The target is a CENP-V/GFA domain-containing protein from Gammaproteobacteria. Its binding site is a patch of strands and loops, where aromatic and aliphatic side chains lie among exposed backbone groups and charged residues.

Target sequence: MTLRCDCGNLEVTAPLPEQVTACNCGICRRYAALWAYYAPGEVTLRVGEAGVALWQRGDREIEFVRCARCGCVSHYRTLSGDPEPLIALNTRLAEPALAGVPVRQADNAWR

Starting nanobody: QVQLVESGGGVVQPGRSLRLSCAASGFTFTVLTMGWYRQAPGKQRELVARIFSSSGSRNYADSVKGRFTISRDNSKNTMYLQMNSLKPEDTAVYYCAAREIDDHLSLYNHWGQGTQVTVSS

Predicted structure:
């Protein structure tokens, strides 16, 4: 599976997911993201000249990463020093778009 | 309240197999991972195997690769660890574990009570 931002600055490669997670909490709703979770060693990230922008919210235990040029949110990840590192990929950026992958609904809109 | 209940531990001879089960209930947030950890006397708790909820990716400690297999039955809310070709070095208390993320992006780690696995001749 290959994810690309709209301008091509970010490229992420990882195995095909068995399912993706749709979350309707405030930030996930605004990003319209479909998440798949991996160990960091399963993911290859290429960052072009435009670089990335970061966003941390809540208890600041994870950070969101987006293309600094076109604004596409490619992933979020645990911060340095987390004993169980993980990365969540926004599969909305998949090229080609994922087909036949089940979507799990997560209802976190309460807050 | 999240509950993780392990079963299937016991005493076995080297080279034999065991299958551990973890019955899970009570998740209220997004489950990111489920997995197995182990702790031998006088040693630190170590990751044995974990599975990522959405991707289905599995990680194994190098010491168990090719011998242990993690799996999940979503219809029974149960996770398994198939342990083949057991060695005395696999002797430990095995813990079921899960990680959730809440709607404030806080991470929660959950642990079972543990089940003893003893491999001895």
């Amino acid at each position: 599976m290959t994810l690309r931002c709209d301008c091509g600055n970010l490229e992420v490669t990882a195995p095909l997911p068995e399912q993706v997670t749709a979350c309707n909490c405030g930030i996930c709703r605004r990003y319209a993201a479909l998440w798949a979770y991996y160990a960091p060693g399963e993911v290859t990230l290429r960052v072009g000249e435009a670089g990335v922008a970061l966003w941390q919210r809540g208890d600041r235990e994870i950070e969101f990463v987006r293309c600094a040029r076109c604004g596409c949110v490619s992933h979020y990840r645990t911060l340095s020093g987390d004993p169980e590192p993980l990365i969540a990929l926004n599969t909305r950026l998949a090229e080609p778009a994922l087909a036949g992958v089940p979507v799990r609904q997560a209802d976190n809109a309460w807050r | 309240q999240v509950q993780l209940v392990e079963s299937g531990g016991g005493v076995v001879q080297p080279g034999r197999s065991l299958r551990l089960s973890c019955a899970a209930s009570g998740f209220t947030f997004t489950v990111l991972t489920m997995g197995w950890y182990r702790q031998a006397p006088g040693k630190q708790r170590e990751l044995v195997a974990r599975i990522f909820s959405s991707s289905g990716s599995r990680n194994y400690a190098d010491s168990v690769k090719g011998r242990f297999t993690i799996s999940r039955d979503n219809s029974k809310n149960t996770m398994y660890l198939q342990m083949n070709s057991l060695k005395p070095e696999d002797t430990a208390v095995y813990y079921c574990a899960a990680r959730e993320i809440d709607d404030h992006l806080s991470l929660y780690n959950h642990w079972g009570q543990g089940t003893q696995v003893t491999v001895s001749s």

Every structure and outcome here is computed, and no affinity is measured. Numbering is sequential along each chain, with no antibody scheme. Mutated residues belong to the nanobody, and their contact partners to the target. Each mutant is compared with the template, the best design so far.

The first mutant is Ile101Leu + Ser106Arg in CDR3, where Ile101 rests on target Tyr76 and Ser106 hydrogen-bonds to Asp59. Predicted binding is stronger, and this becomes the template. Leu101 reaches Ile62 as well as Tyr76, while Arg106 forms a salt bridge with Asp59. Wider hydrophobic contact, charge pairing or both could be responsible.

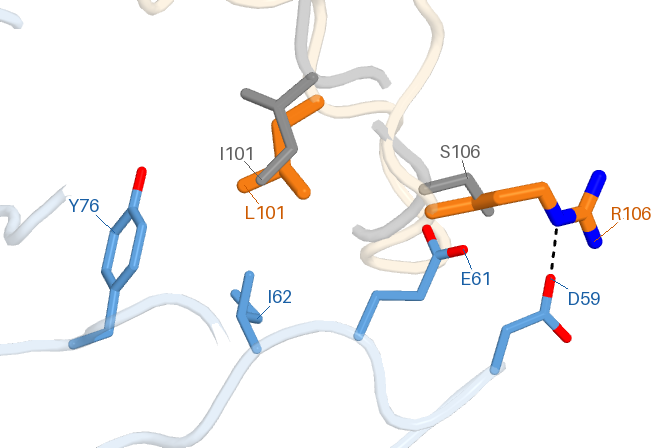
Ile101Leu + Ser106Arg beside target Asp59, Glu61, Ile62 and Tyr76, with old side chains gray, new ones orange and target residues blue. Throughout, dashed lines are the polar contacts of just the one model drawn; a bond that most other predictions lack is treated as absent in the text.

Ser54Leu + Ser55Trp changes CDR2. Ser54 hydrogen-bonds to target Thr21 and the backbone of Glu18, Gln19 and Trp35, and Ser55 to the backbone of Tyr37. The mutant comes out far behind in the prediction. No reliable complex emerges, suggesting too little room for these bulky replacements.

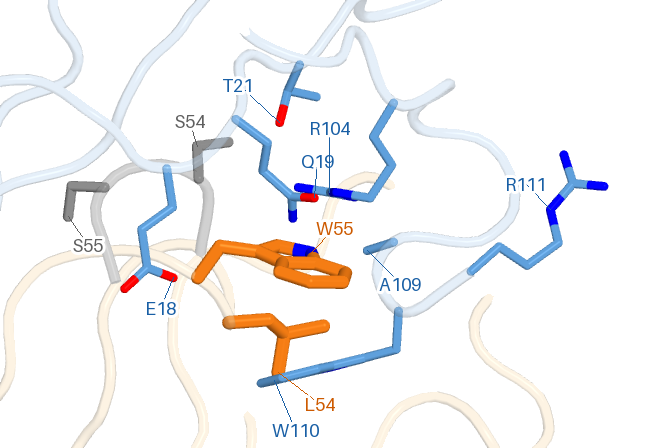
Ser54Leu + Ser55Trp overlaid on the template's pose, near target Glu18, Gln19 and Thr21.

Val31Ile + Ser54His alters a CDR1 valine lying against target Ala109, along with the same hydrogen-bonded serine. The pair is predicted to be strongly deleterious. The nanobody's placement is uncertain, possibly because a histidine ring cannot fit where serine sits.

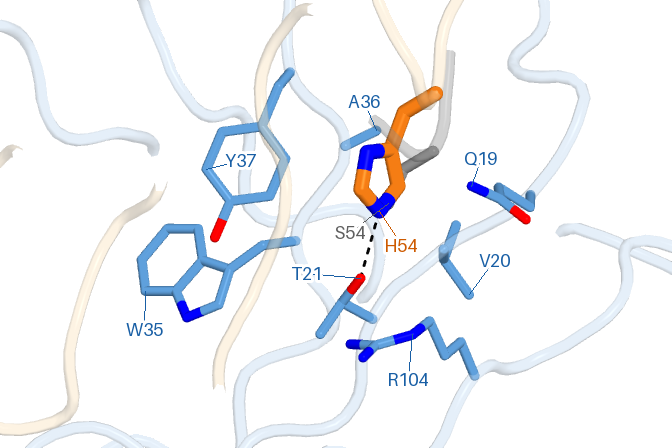
Ser54His among target Gln19, Thr21, Trp35 and Tyr37.

In Thr28Val + Ser53Arg, the CDR1 threonine only grazes target Asp107, whereas the CDR2 serine lies against Tyr37 and pairs with its backbone. Predicted binding is weaker. Val28 has no lasting contact, and Arg53 leaves Tyr37 and merely brushes Gln19. A long side chain may disturb the close approach of the two backbones.

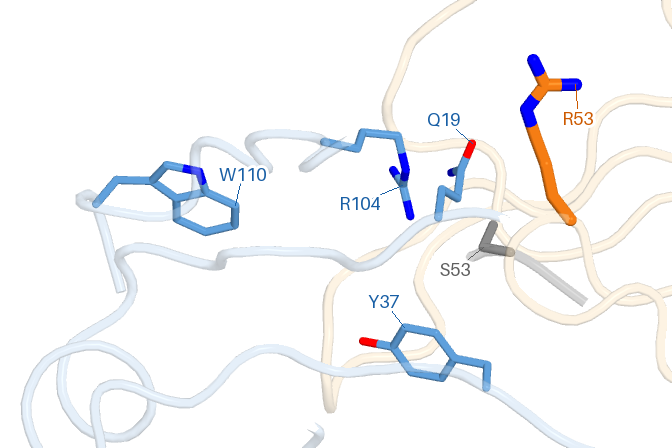
Ser53Arg with target Gln19, Tyr37, Arg104 and Trp110.

Ser55His + Ser57Lys replaces two CDR2 serines, bonded respectively to the target's Tyr37 backbone and to Glu42. This is expected to hurt badly. His55 keeps its predecessor's contacts and adds a bond to Glu42, while Lys57 lies on Pro15 instead of pairing with that acid. Nanobody Arg50 and Ser54 lose their bonds to Pro85 and Thr21, so the larger residues probably shift the loop.

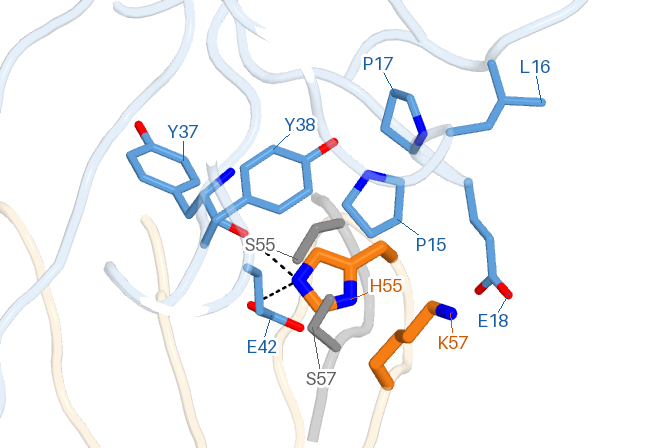
Ser55His + Ser57Lys near target Pro15, Tyr37, Tyr38 and Glu42.

Ser54Leu + Leu105Ser changes both the serine bonded to target Thr21 and a CDR3 leucine nestled against Ile27, Arg57, Ile62 and Phe64. Predicted binding is much weaker. There is no dependable structure to inspect, but crowding at position 54 and lost hydrophobic contact at 105 are both plausible.

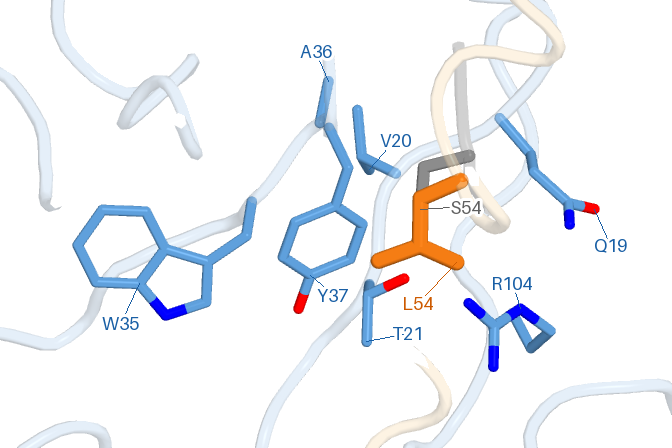
Ser54Leu superimposed on the template's pose, with target Gln19, Thr21 and Tyr37.

Leu32Ile + Asp103Pro involves a CDR1 leucine touching target Tyr37 and Leu86, and a CDR3 aspartate touching Cys25. The prediction puts this mutant far behind. Its binding geometry is unresolved. Isoleucine branches closer to the backbone and proline restricts it, so either might reshape a loop.

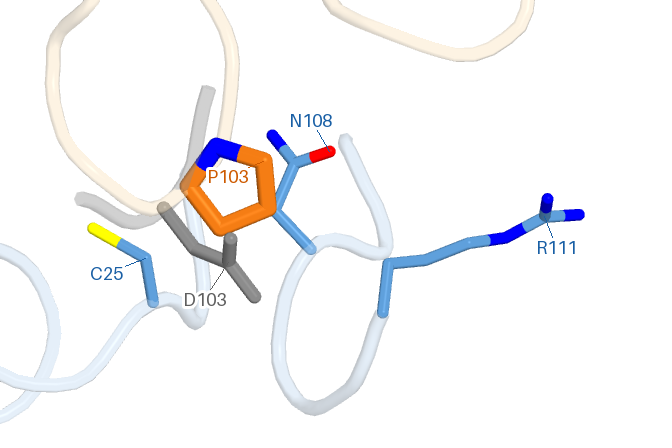
Asp103Pro beside target Cys25, Asn108 and Arg111.

Phe29Thr + Thr33Ile changes two CDR1 residues that lightly touch target Ala106 and Leu86, respectively. The combination is predicted to be deleterious. Thr29 skims Arg104 and Asn108, and Ile33 settles against Glu84. Nanobody Arg50 gains a salt bridge with Glu84 but loses its bond to the Pro85 backbone, which may be a poor trade.

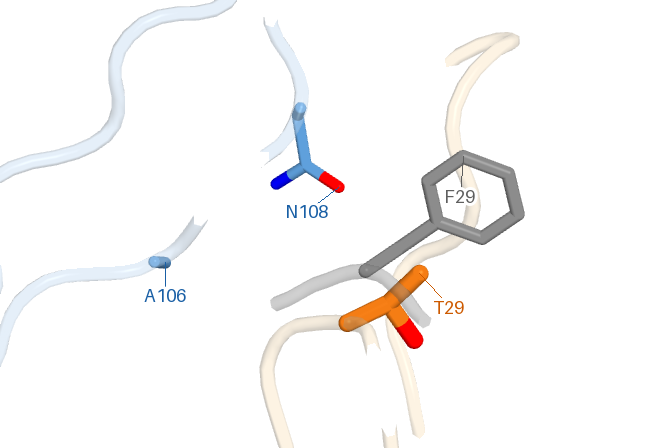
Phe29Thr with target Ala106 and Asn108.

Next is Thr30Val + Asp103Pro. Thr30 in CDR1 rests on target Tyr37 and Ala106, and Asp103 on Cys25. This mutant comes out ahead in the prediction and becomes the template. Val30 now meets Cys23 and Pro103 meets Asn108, although nanobody Arg106 loses its salt bridge and Asp102 approaches the like-charged target Asp59. The nonpolar contact with Cys23 may outweigh those costs. Since proline is tolerated here, Leu32Ile becomes the likelier cause of the earlier setback.

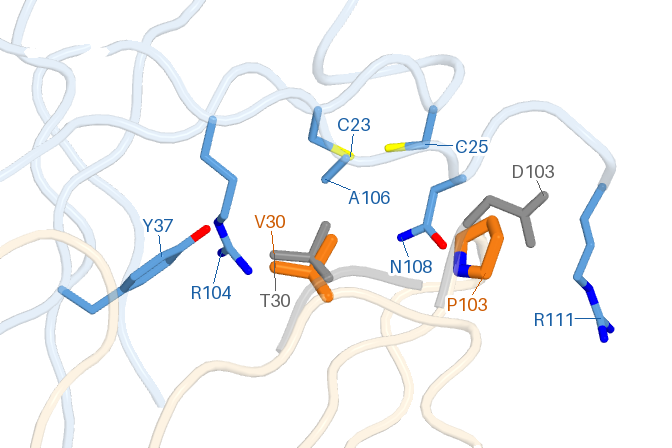
Thr30Val + Asp103Pro among target Cys23, Cys25, Ala106 and Asn108.

Ser53Glu + Ser57His replaces the serines that lie against target Tyr37 and bond to Glu42. Predicted binding is far weaker. His57 still bonds to Glu42, but Glu53 trades Tyr37 for a backbone bond to Gln19. Nanobody Arg50 and Ser54 again lose their bonds to Pro85 and Thr21, suggesting that extra bulk unseats CDR2.

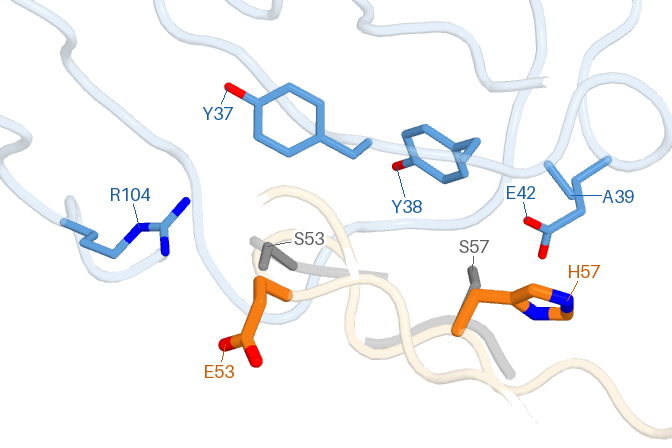
Ser53Glu + Ser57His near target Tyr37, Tyr38 and Glu42.

Phe29Tyr + Val31Asp alters CDR1 residues that make only glancing contact with target Asn108 and Arg104. The pair is expected to help, and both mutations join the template. Tyr29 sits against Asn108, while Asp31 makes a backbone hydrogen bond and a salt bridge with Arg104. Nanobody Val30 also gains contact with Ala106. Firmer seating of the whole loop is a likely explanation.

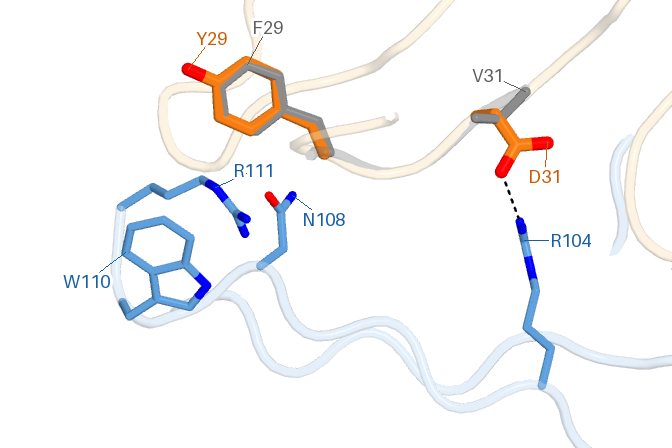
Phe29Tyr + Val31Asp beside target Arg104 and Asn108.

Asp31Asn + Phe52Tyr removes the charge facing target Arg104 and adds a hydroxyl to a CDR2 ring lying on Tyr37, Tyr38 and Ala39. The change is predicted to be about neutral, so the template stays. Asn31 scarcely reaches Arg104, while Tyr52 adds contact with Leu86. A loss and a gain may cancel, or neither may matter much.

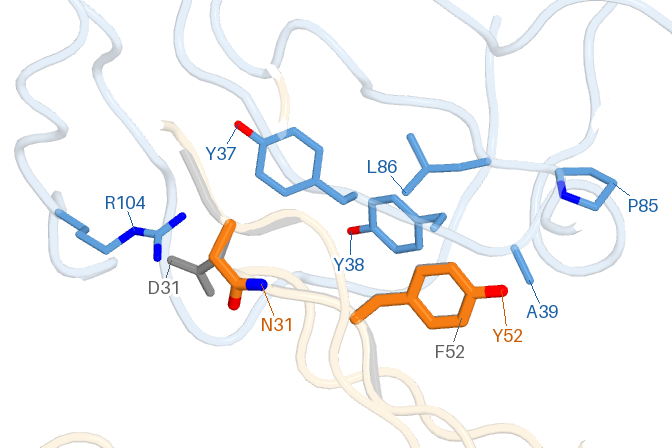
Asp31Asn + Phe52Tyr with target Tyr37, Tyr38, Leu86 and Arg104.

Ser53Ile + Leu105Arg changes the serine paired with the target's Tyr37 backbone and the leucine in the patch around Phe64. It falls far behind in the prediction. Ile53 bonds to Gln19 instead, and Arg105 gains a backbone bond to Glu61 but loses Ile27. CDR1 also sheds contacts with Ala106 and Asn108. Bulk at position 53 and a positive charge beside target Arg57 could both contribute.

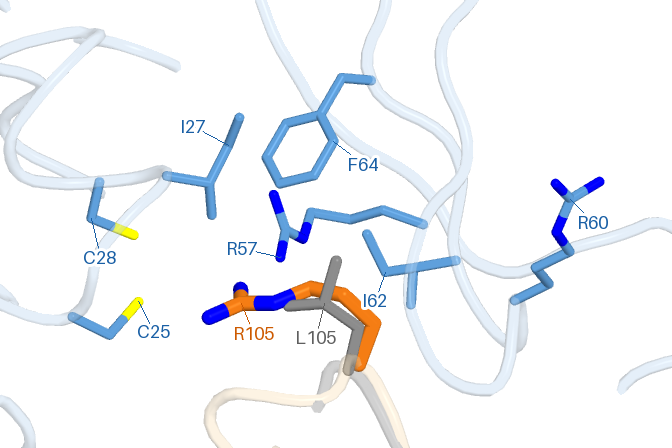
Leu105Arg among target Ile27, Arg57, Ile62 and Phe64.

Arg50Trp + Ser57Tyr puts aromatic rings where CDR2 hydrogen-bonds to the target's Pro85 backbone and Glu42. This is expected to hurt greatly. Trp50 finds no stable partner, and Tyr57 touches Glu42 without bonding to it. The rings apparently cannot replace these directional polar contacts.

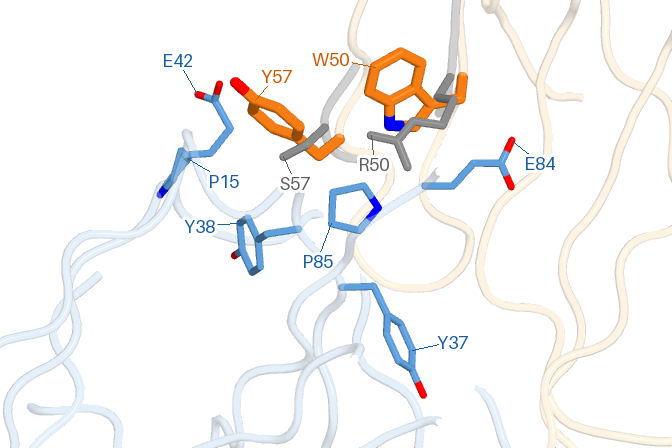
Arg50Trp + Ser57Tyr near target Glu42, Glu84 and Pro85.

Asp31Val + Ser54Thr restores valine in place of the partner of target Arg104 and adds a methyl group to the serine bonded to Gln19 and Thr21. Predicted binding is much weaker. Val31 only brushes Tyr37. Thr54 keeps the backbone pairing with Glu18 and Gln19, but loses Thr21 and bonds to the Tyr37 backbone. Even one methyl may be too much here, though the lost salt bridge clouds that inference.

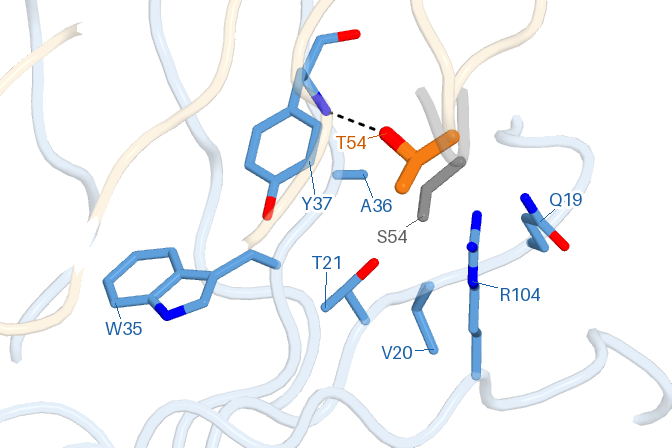
Ser54Thr with target Gln19, Val20, Thr21 and Tyr37.

Val30Ser + Arg106Ser shortens a valine touching target Cys23, Ala106 and Asn108, and an arginine lying along Asp59 and Glu61. The pair is predicted to be highly deleterious, and no trustworthy complex results. Because the starting nanobody docks with Ser106, lost nonpolar contact at position 30 is the stronger suspect.

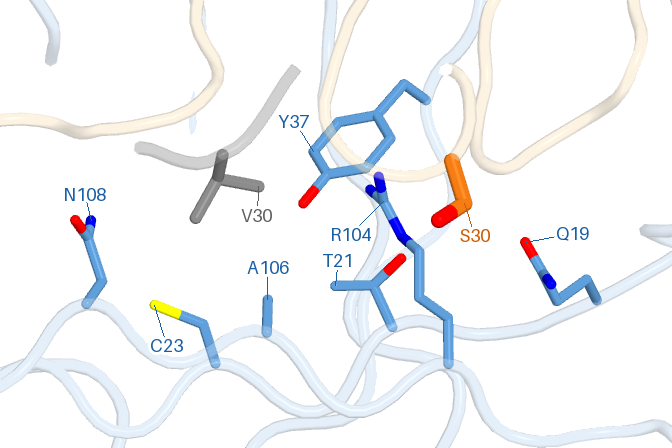
Val30Ser overlaid on the template's pose, beside target Cys23, Ala106 and Asn108.

Ser54Tyr + Arg99Tyr replaces the serine held by target Gln19 and Thr21, and a CDR3 arginine that pairs with Asp82 and bonds to the Glu84 backbone. The mutant trails far behind in the prediction. It cannot be placed with confidence, perhaps because one ring crowds CDR2 while the other removes a salt bridge.

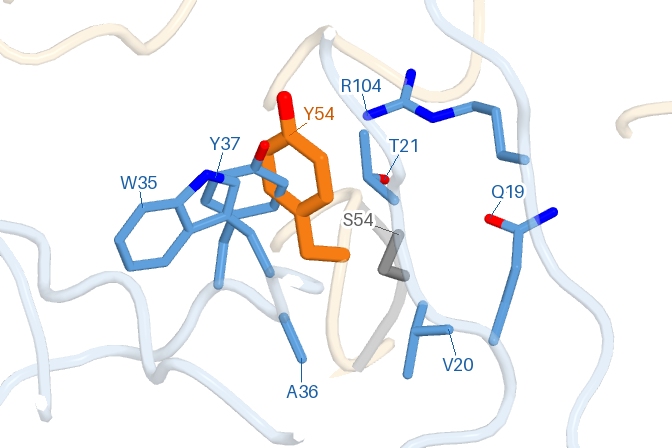
Ser54Tyr superimposed on the template's pose, among target Gln19, Thr21, Trp35 and Tyr37.

The best design carries Phe29Tyr + Thr30Val + Val31Asp + Ile101Leu + Asp103Pro + Ser106Arg. Its predicted binding is much stronger than that of the starting nanobody, and its interface is modelled with confidence.

Final sequence: QVQLVESGGGVVQPGRSLRLSCAASGFTYVDLTMGWYRQAPGKQRELVARIFSSSGSRNYADSVKGRFTISRDNSKNTMYLQMNSLKPEDTAVYYCAARELDPHLRLYNHWGQGTQVTVSS

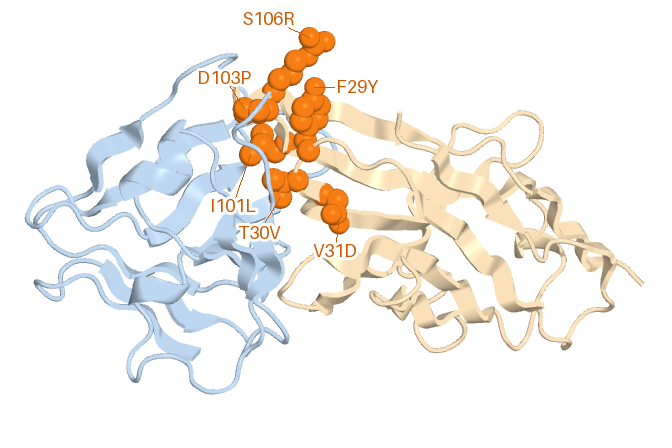
The whole final complex, with the target pale blue, the nanobody pale orange and side chains that differ from the start as orange spheres.

Against this target, the predictions favor a CDR2 with small polar side chains. Serines at 53, 54 and 55 lie close to the target backbone around Glu18, Gln19 and Tyr37, and Ser57 bonds to Glu42. Beside them, an aromatic ring at 52 and leucine at 32 cover target Tyr37, while arginines at 50 and 99 hold the target loop from Asp82 to Pro85.

In CDR1, the favored combination is tyrosine at 29, nonpolar valine at 30 and aspartate at 31, facing target Asn108, Cys23 and Arg104. In CDR3, it is leucines at 101 and 105 on the hydrophobic patch around target Ile62, proline at 103, and arginine at 106 beside the acidic Asp59 and Glu61.

All mutations come in pairs, so individual contributions remain inferences. Within that limit, the predictions argue against making nanobody positions 30 or 105 polar, against isoleucine at 32 or aromatic rings at 50 and 99, and most consistently against enlarging the CDR2 serines, especially Ser54.